Minibinder designs against an archease domain-containing protein

The surface the binder covers combines an acidic, tyrosine-bearing helix with neighbouring strands and a loop that presents phenylalanine and histidine side chains. The target is an archease domain-containing protein from Bacteria candidate phyla, and the binder is a helical chain of 67 residues. All structures and outcomes here reflect a prediction model's view of the interface, not laboratory results.

Target sequence: MGRYEFLEEVALADCAVDVEGNDLDDLFATAAAALADVMVDPATVPSTVERTIALTAPQLDLLLYDWLSELIYRKDRDREVFTRAEVRVSGAGPFELTARVHGGVLDPERTALRADAKAVTFHQFALTSTDGAWRARIVIDI

Starting binder: MFFFSLSDRRFRRLQHRFRAEYPEEYHAWARDMLELARANPELSDEELLYIILSDERFEFFAAFLRQ

Predicted structure:
């Protein structure tokens, strides 16, 4: 089970998150959960929507950037936040992602909103592995 | 014309379309943005975008954004 931690930093329009996963699938799923937690209290979003996502990228860090950017894009397009994801990452360059994402439509009367995730930034963005575990640093413009 | 920020919703829609229609060019741009950000940790995303859009290697991307 992956973990994530929000970092306390300068109170500007950024939110930094460190993410850990036991493998790539876990890392990507945990990153999606962290992104949702930036925007909402996940406990206030019912799991009433299920969608699929497929992506390809030449490098793993680009795949992670595209993954999180896609989730933000869909939130803006459909007003849906996905609080949980089942992710499969495969390949050895190009890499493939397939995912099933679960969440709900943002309801201002029920959803405890925290912030709007506007974009994943390129600052400090990193994906690394050590001893078979994966870590990412992600900075989100809120 | 180039006053888009990376957080602008219109820019994100264009970025998404760029990835869908021209994935190789998109990934070349995104890789170079990442590398530039790592080399210049003090620069904002807007300053990084300005540098990249002035670069001849990304004339295709700059023209795409002007659509």
């Amino acid at each position: 089970m992956g973990r994530y931690e929000f970092l306390e930093e300068v109170a500007l329009a950024d939110c930094a998150v460190d993410v850990e996963g036991n493998d790539l699938d876990d890392l990507f799923a945990t990153a999606a959960a962290a992104l949702a937690d930036v925007m909402v209290d996940p406990a206030t979003v019912p799991s009433t929507v299920e969608r699929t996502i497929a992506l390809t990228a030449p490098q793993l860090d680009l795949l992670l950037y595209d993954w999180l950017s896609e989730l933000i894009y869909r939130k803006d397009r459909d007003r849906e936040v996905f609080t949980r994801a089942e992710v499969r990452v495969s390949g050895a360059g190009p890499f493939e992602l397939t995912a099933r994402v679960h969440g709900g439509v943002l309801d201002p009367e029920r959803t405890a909103l925290r912030a709007d995730a506007k974009a994943v930034t390129f600052h400090q963005f990193a994906l690394t592995s050590t001893d078979g575990a994966w870590r990412a640093r992600i900075v989100i413009d809120i | 014309m180039f006053f888009f920020s990376l957080s602008d919703r219109r820019f994100r829609r264009l970025q998404h379309r760029f990835r869908a229609e021209y994935p190789e060019e998109y990934h070349a741009w995104a890789r170079d943005m990442l590398e530039l950000a790592r080399a210049n940790p003090e620069l904002s995303d807007e300053e990084l975008l300005y540098i990249i859009l002035s670069d001849e290697r990304f004339e295709f991307f700059a023209a795409f954004l002007r659509q």

The binder's first helix lies along target Glu70, Tyr73 and Asp76, while its second covers target Leu62 and Phe122. Edits are always to the binder, and each design is compared with the baseline, the best design so far.

Alanine 30 to isoleucine with arginine 31 to glutamine is predicted to perform on par with the baseline, which stays. In the second helix, Ala30 only grazes target Leu62 and Phe122, whereas isoleucine rests against both and reaches Tyr65. Residue 31 moves from target Gln59 to Leu62. Contacts lost at target Ala119 and Asp141 may offset the extra packing.

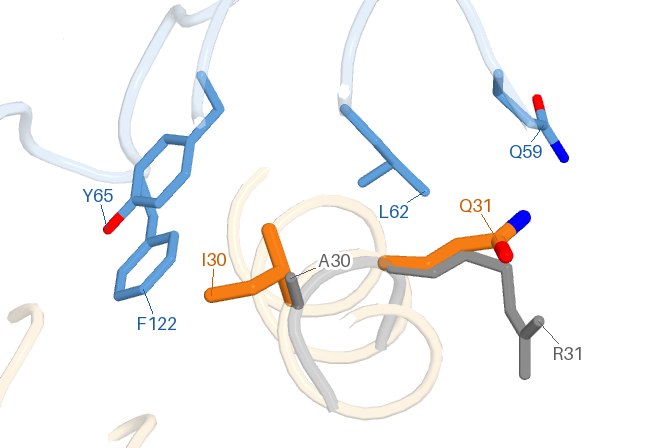
Alanine 30 to isoleucine and arginine 31 to glutamine near target Gln59, Leu62, Tyr65 and Phe122, with old side chains gray, new ones orange and target residues blue. Throughout, dashed lines are the polar contacts of just the one model drawn; the text goes by what most predictions agree on, which may be fewer bonds.

Arginine 9 to aspartate with glutamine 15 to arginine, both in the first helix, gives superior predicted binding. Residue 9 gives up salt bridges to target Asp76 and Asp116 and escapes a like charge at Lys75, only to meet another at Asp76. Arg15 keeps glutamine's hydrogen bond to target Tyr65. These contacts do not explain the gain, though arginine may suit the acidic helix. Both edits enter the baseline.

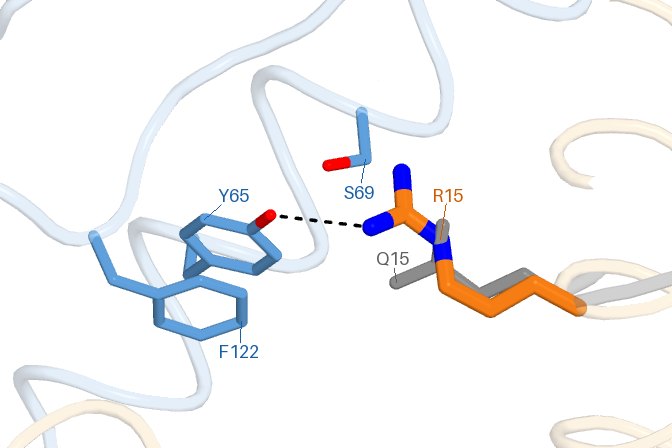
Glutamine 15 to arginine near target Tyr65, Ser69 and Phe122.

Aspartate 9 to glutamate with asparagine 40 to glutamate is computed to favor binding. The longer side chain at 9 no longer sits close to target Asp76, plausibly easing repulsion. In the loop after the second helix, residue 40 loses a faint contact with target His123. Neither glutamate touches the target steadily, and both are carried forward.

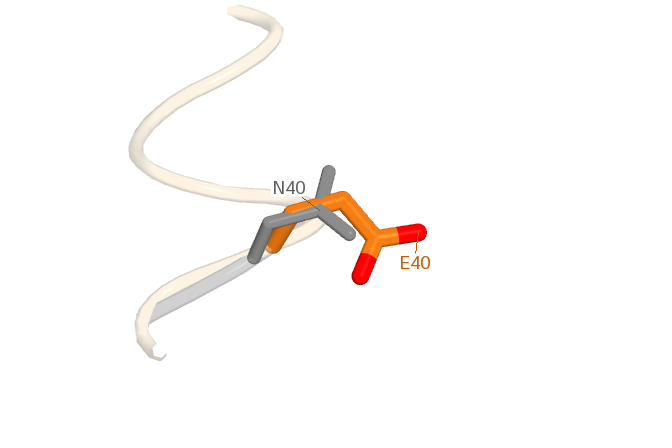
Asparagine 40 to glutamate, with no target residue close enough to draw.

With leucine 6 to isoleucine and tyrosine 50 to arginine, the model expects weaker binding. Leu6, in the opening loop, leans on target Phe122, and isoleucine adds Ala119 and Thr121. Residue 50, in the third helix, has no lasting target contact in either form. The contacts leave the decline unexplained, and the edits are dropped.

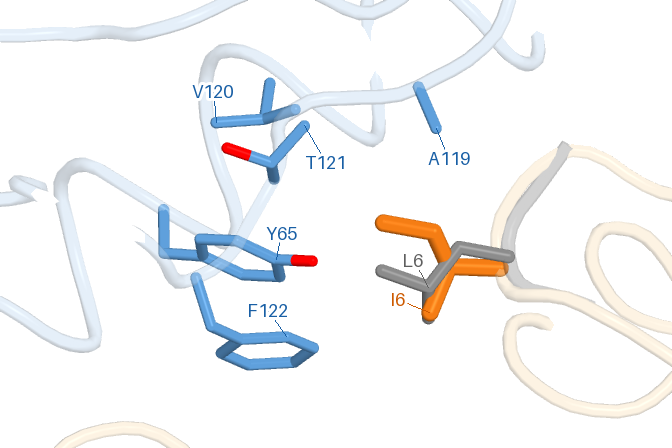
Leucine 6 to isoleucine near target Ala119, Thr121 and Phe122.

Under phenylalanine 2 to lysine and alanine 20 to leucine, predicted binding is preserved. Neither position, in the opening loop and first helix respectively, engages the target before or after, which probably explains the tolerance. The baseline stands.

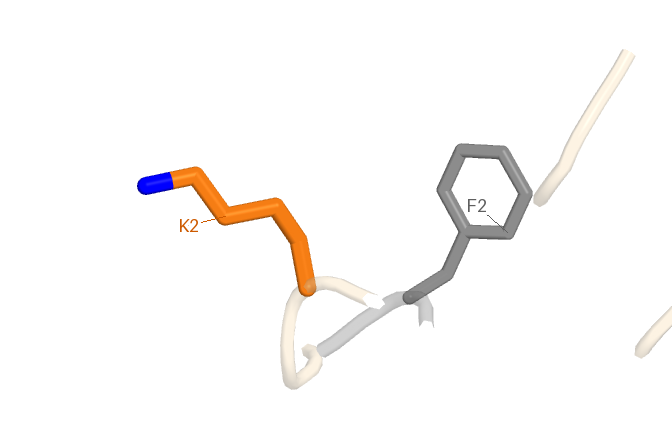
Phenylalanine 2 to lysine, with no target residue within drawing range.

Checked in silico, leucine 6 to phenylalanine with arginine 15 to proline looks like a large downgrade. Phe6 leaves target Phe122 and merely brushes Ala119 and Asp141. Pro15 loses the hydrogen bond to target Tyr65 and, lacking a backbone NH, may distort the first helix. Either edit could be responsible, and neither is kept.

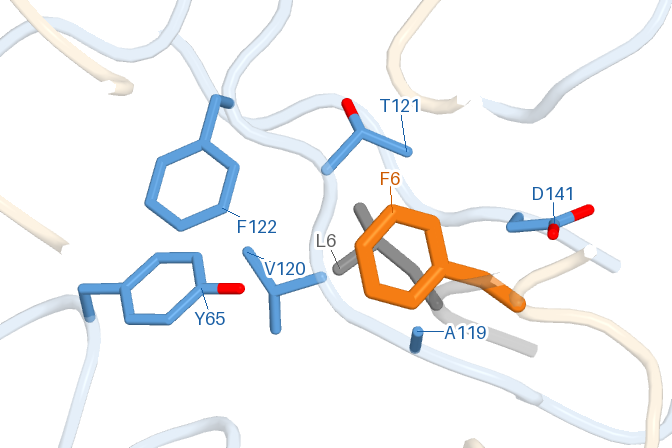
Leucine 6 to phenylalanine near target Ala119, Phe122 and Asp141.

Glutamate 24 to alanine with glutamate 35 to aspartate is predicted to perform much like the baseline, which remains. Both second-helix positions stay clear of the target. The salt bridge to target Asp61 passes from binder Arg38 to Arg31, suggesting that either can serve.

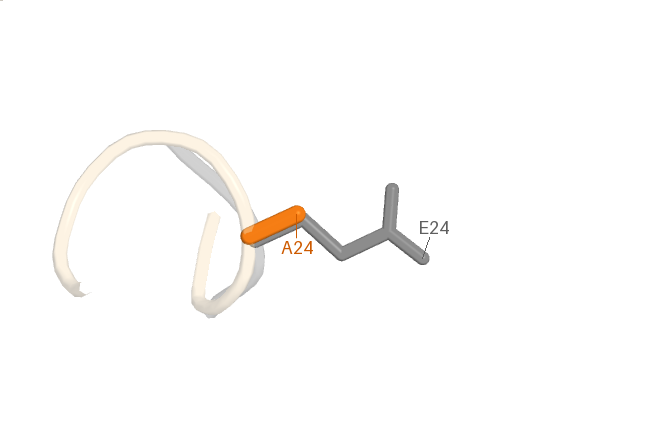
Glutamate 24 to alanine, with no target residue near enough to show.

Alanine 30 to arginine with aspartate 45 to asparagine gives far inferior computed binding. Arg30 fills the space by target Leu62, Tyr65 and Phe122 and pairs with Asp66, but binder His27 loses its hold on Leu62 and Asp66, perhaps through crowding. In the third helix, Asn45 trades aspartate's hydrogen bond with target His123 for one to the Phe122 backbone. Both edits are discarded.

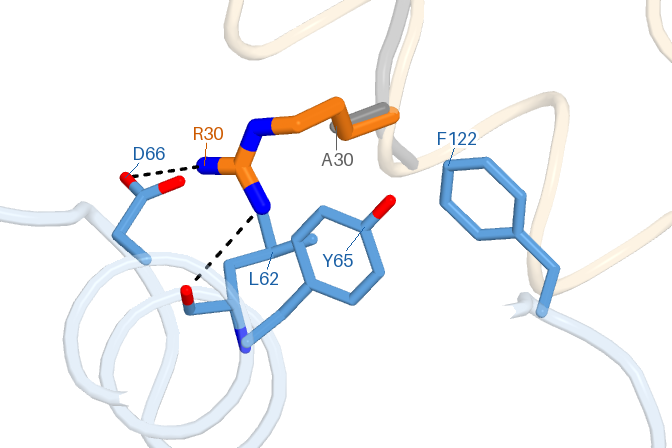
Alanine 30 to arginine near target Leu62, Tyr65, Asp66 and Phe122.

Leucine 34 to lysine with proline 41 to alanine strongly disfavors binding in the model. Leu34, in the second helix, nestles against target Phe122 and Phe125. Lysine keeps Phe122 but abandons Phe125 to bond with Gln59 and Asp61, probably a poor exchange for hydrophobic burial. Loop residue 41 skims target His123 either way, although losing proline may loosen the loop. The baseline holds.

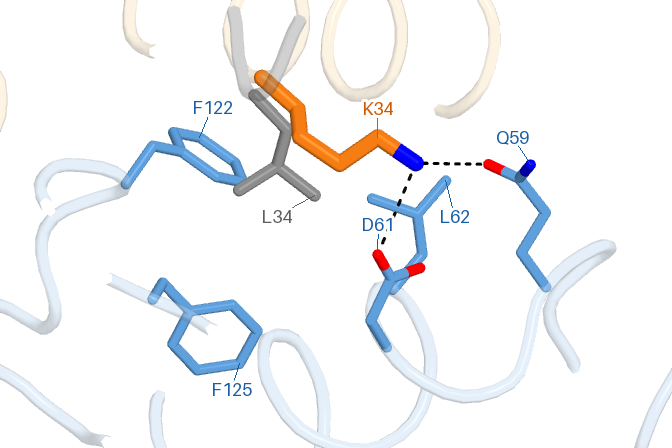
Leucine 34 to lysine near target Gln59, Asp61, Phe122 and Phe125.

With arginine 12 to glutamate and arginine 38 to valine, binding is expected to be much weaker. Arg12, in the first helix, forms a salt bridge with target Asp76 and a hydrogen bond to the Lys118 backbone. Glutamate bonds to the Tyr73 backbone instead and puts like charge beside Asp76. Val38, in the second helix, loses the bridge to target Asp61, which binder Arg31 takes over. The lost charge pairing may contribute, and the pair is dropped.

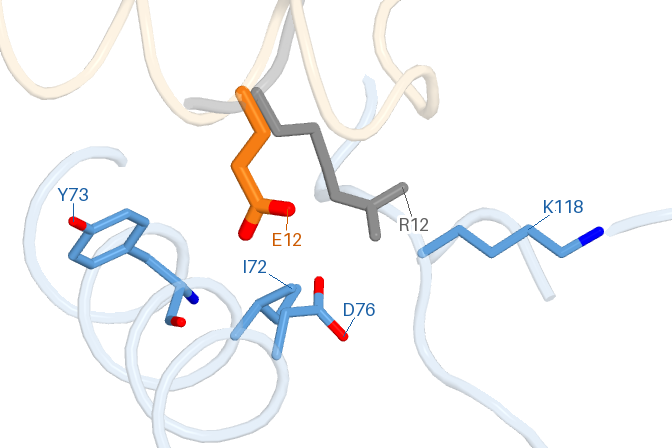
Arginine 12 to glutamate near target Tyr73, Asp76 and Lys118.

Under serine 7 to asparagine and arginine 38 to glutamate, modelled binding is maintained, leaving the baseline in place. Asn7, in the opening loop, keeps serine's contact with target Lys118 and adds a hydrogen bond to Asp141. Glu38 lets go of target Asp61 and binder Arg31 again steps in, so Arg38 appears replaceable.

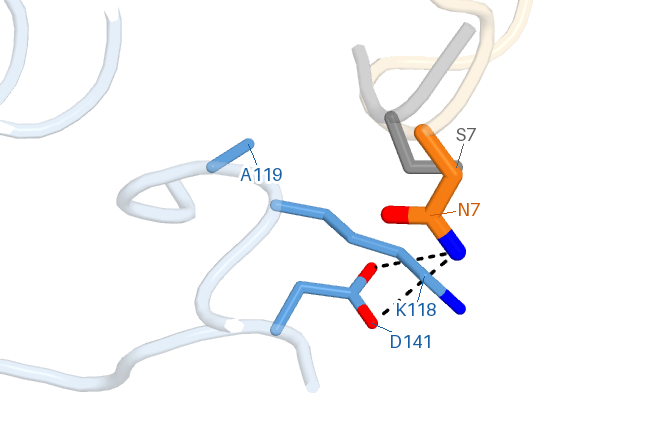
Serine 7 to asparagine near target Lys118, Ala119 and Asp141.

In silico, leucine 34 to methionine with arginine 38 to isoleucine looks like a wash and is not adopted. Flexible, nonpolar methionine retains target Phe122 and Phe125 and extends to Asp61, Leu62 and Tyr65. Ile38 has no steady partner, and binder Arg31 covers target Asp61. The contrast with lysine suggests that position 34 needs hydrophobic character.

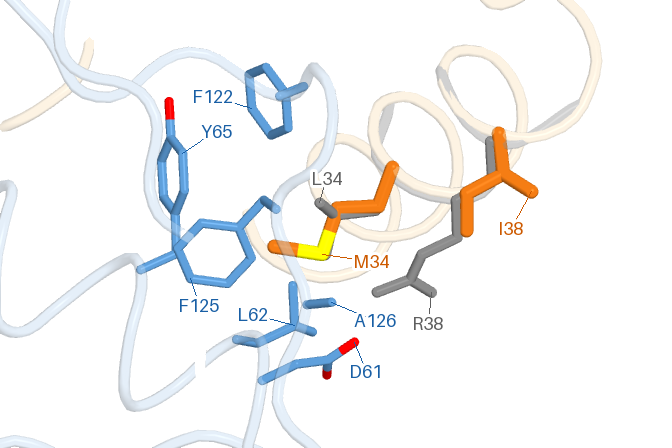
Leucine 34 to methionine and arginine 38 to isoleucine near target Asp61, Leu62, Phe122 and Phe125.

Leucine 6 to isoleucine with glutamate 42 to glycine is predicted to perform worse than the baseline and is set aside. Ile6 again adds target Ala119 and Thr121 to Phe122, while loop residue 42 stays off the target. Two declines with different partner edits suggest that isoleucine's branching near the backbone fits poorly, though it is never tested alone.

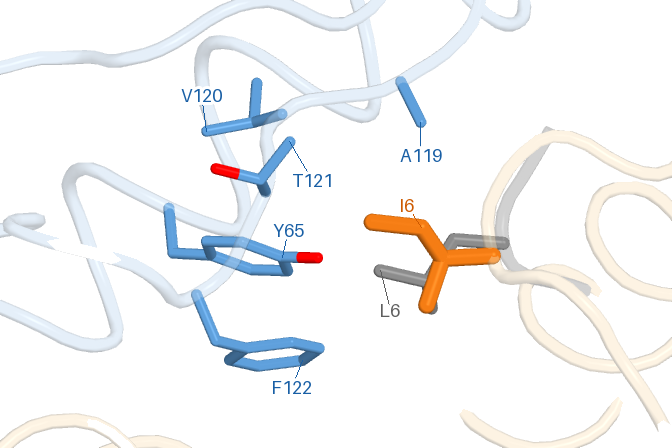
Leucine 6 to isoleucine beside target Tyr65, Ala119, Thr121 and Phe122.

Arginine 12 to glutamate with arginine 15 to isoleucine is indistinguishable from the baseline in predicted binding, and is not kept. Glu12 again swaps the target Asp76 bridge and Lys118 contacts for Tyr73, and Ile15 loses the hydrogen bond to target Tyr65. The contacts do not explain this tolerance. It does suggest that Glu12 alone cannot account for the earlier drop with Val38.

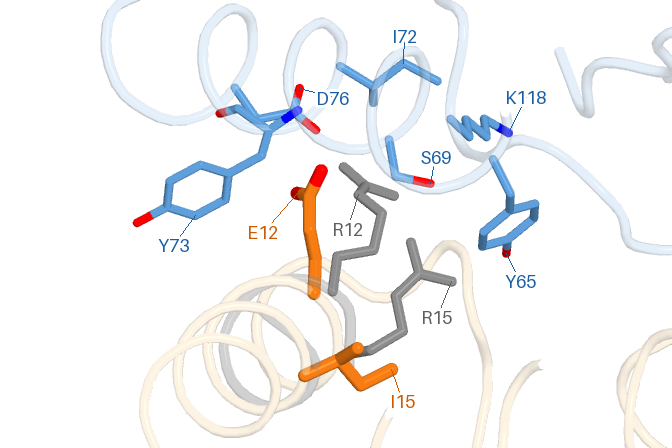
Arginine 12 to glutamate and arginine 15 to isoleucine near target Tyr65, Tyr73, Asp76 and Lys118.

Serine 7 to phenylalanine with arginine 31 to glutamine is computed to disfavor binding heavily. Phe7 loses target Lys118, and neighbouring binder Leu6 comes off Phe122. Gln31 shifts from target Gln59 to Leu62, as it did in a neutral design, so the bulky ring disturbing the opening loop is the likelier cause. Neither edit is retained.

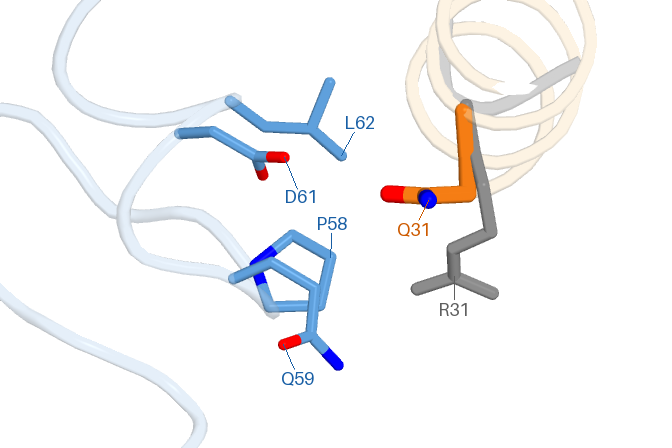
Arginine 31 to glutamine near target Pro58, Gln59, Asp61 and Leu62.

With histidine 27 to asparagine and aspartate 45 to histidine, the model expects far weaker binding, so the baseline stays. In the second helix, Asn27 keeps target Pro58 and Leu62 but loses Ala57 and the hydrogen bond to Asp66. His45 touches target Thr121 and Asp141 but no longer bonds to His123. Binder His16 and Arg19 also release target Glu70, so the damage may extend beyond either site.

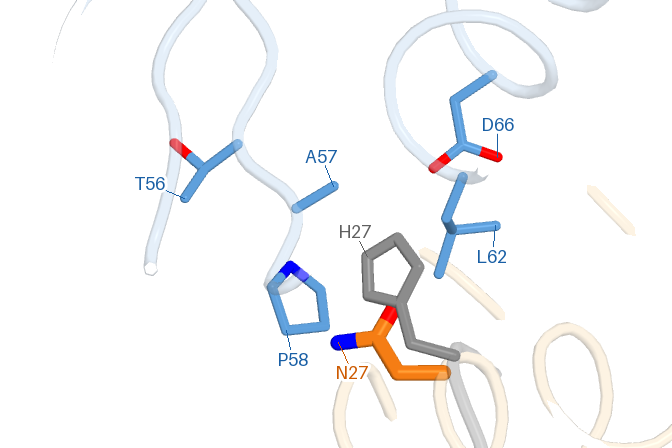
Histidine 27 to asparagine near target Ala57, Pro58, Leu62 and Asp66.

The best design overall carries arginine 9 to glutamate, glutamine 15 to arginine and asparagine 40 to glutamate. It is predicted to bind far better than the start, with a confidently modelled interface.

Final binder: MFFFSLSDERFRRLRHRFRAEYPEEYHAWARDMLELARAEPELSDEELLYIILSDERFEFFAAFLRQ

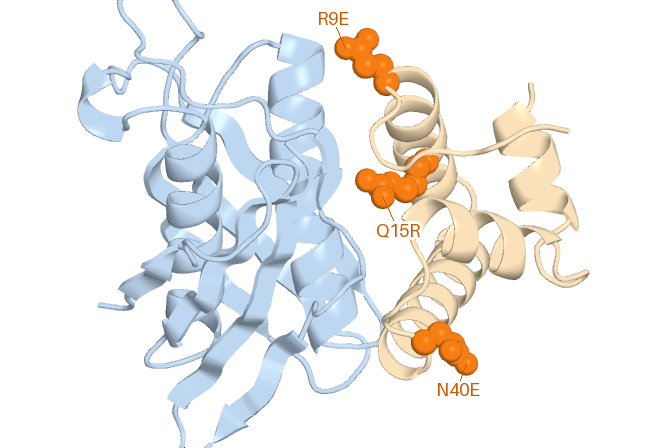
The final complex, with the target pale blue, the binder pale orange and side chains that differ from the start as orange spheres.

The predictions favor a hydrophobic cradle for target Phe122, built from binder Leu6, Trp29, Met33, Ala37 and a leucine or methionine at 34 that also reaches Phe125. Around it, they favor binder His27 bonding to target Asp66, binder Asp45 and the Leu43 backbone bonding to target His123, and binder His16 and Arg19 holding target Glu70. An arginine at 31 or 38 can serve target Asp61. Binder Arg12 and Arg15 meet target Asp76 and Tyr65 but appear replaceable together, and the preferred glutamates at 9 and 40 make no steady contact.

Because the edits come in pairs, the cautions are inferences. The predictions weigh against isoleucine or phenylalanine at binder position 6, a bulky ring at 7, proline at 15, positive charge at 30 or 34, and losing the hydrogen bonds at 27 and 45. Extra contacts alone are a poor guide to better predicted binding on this surface.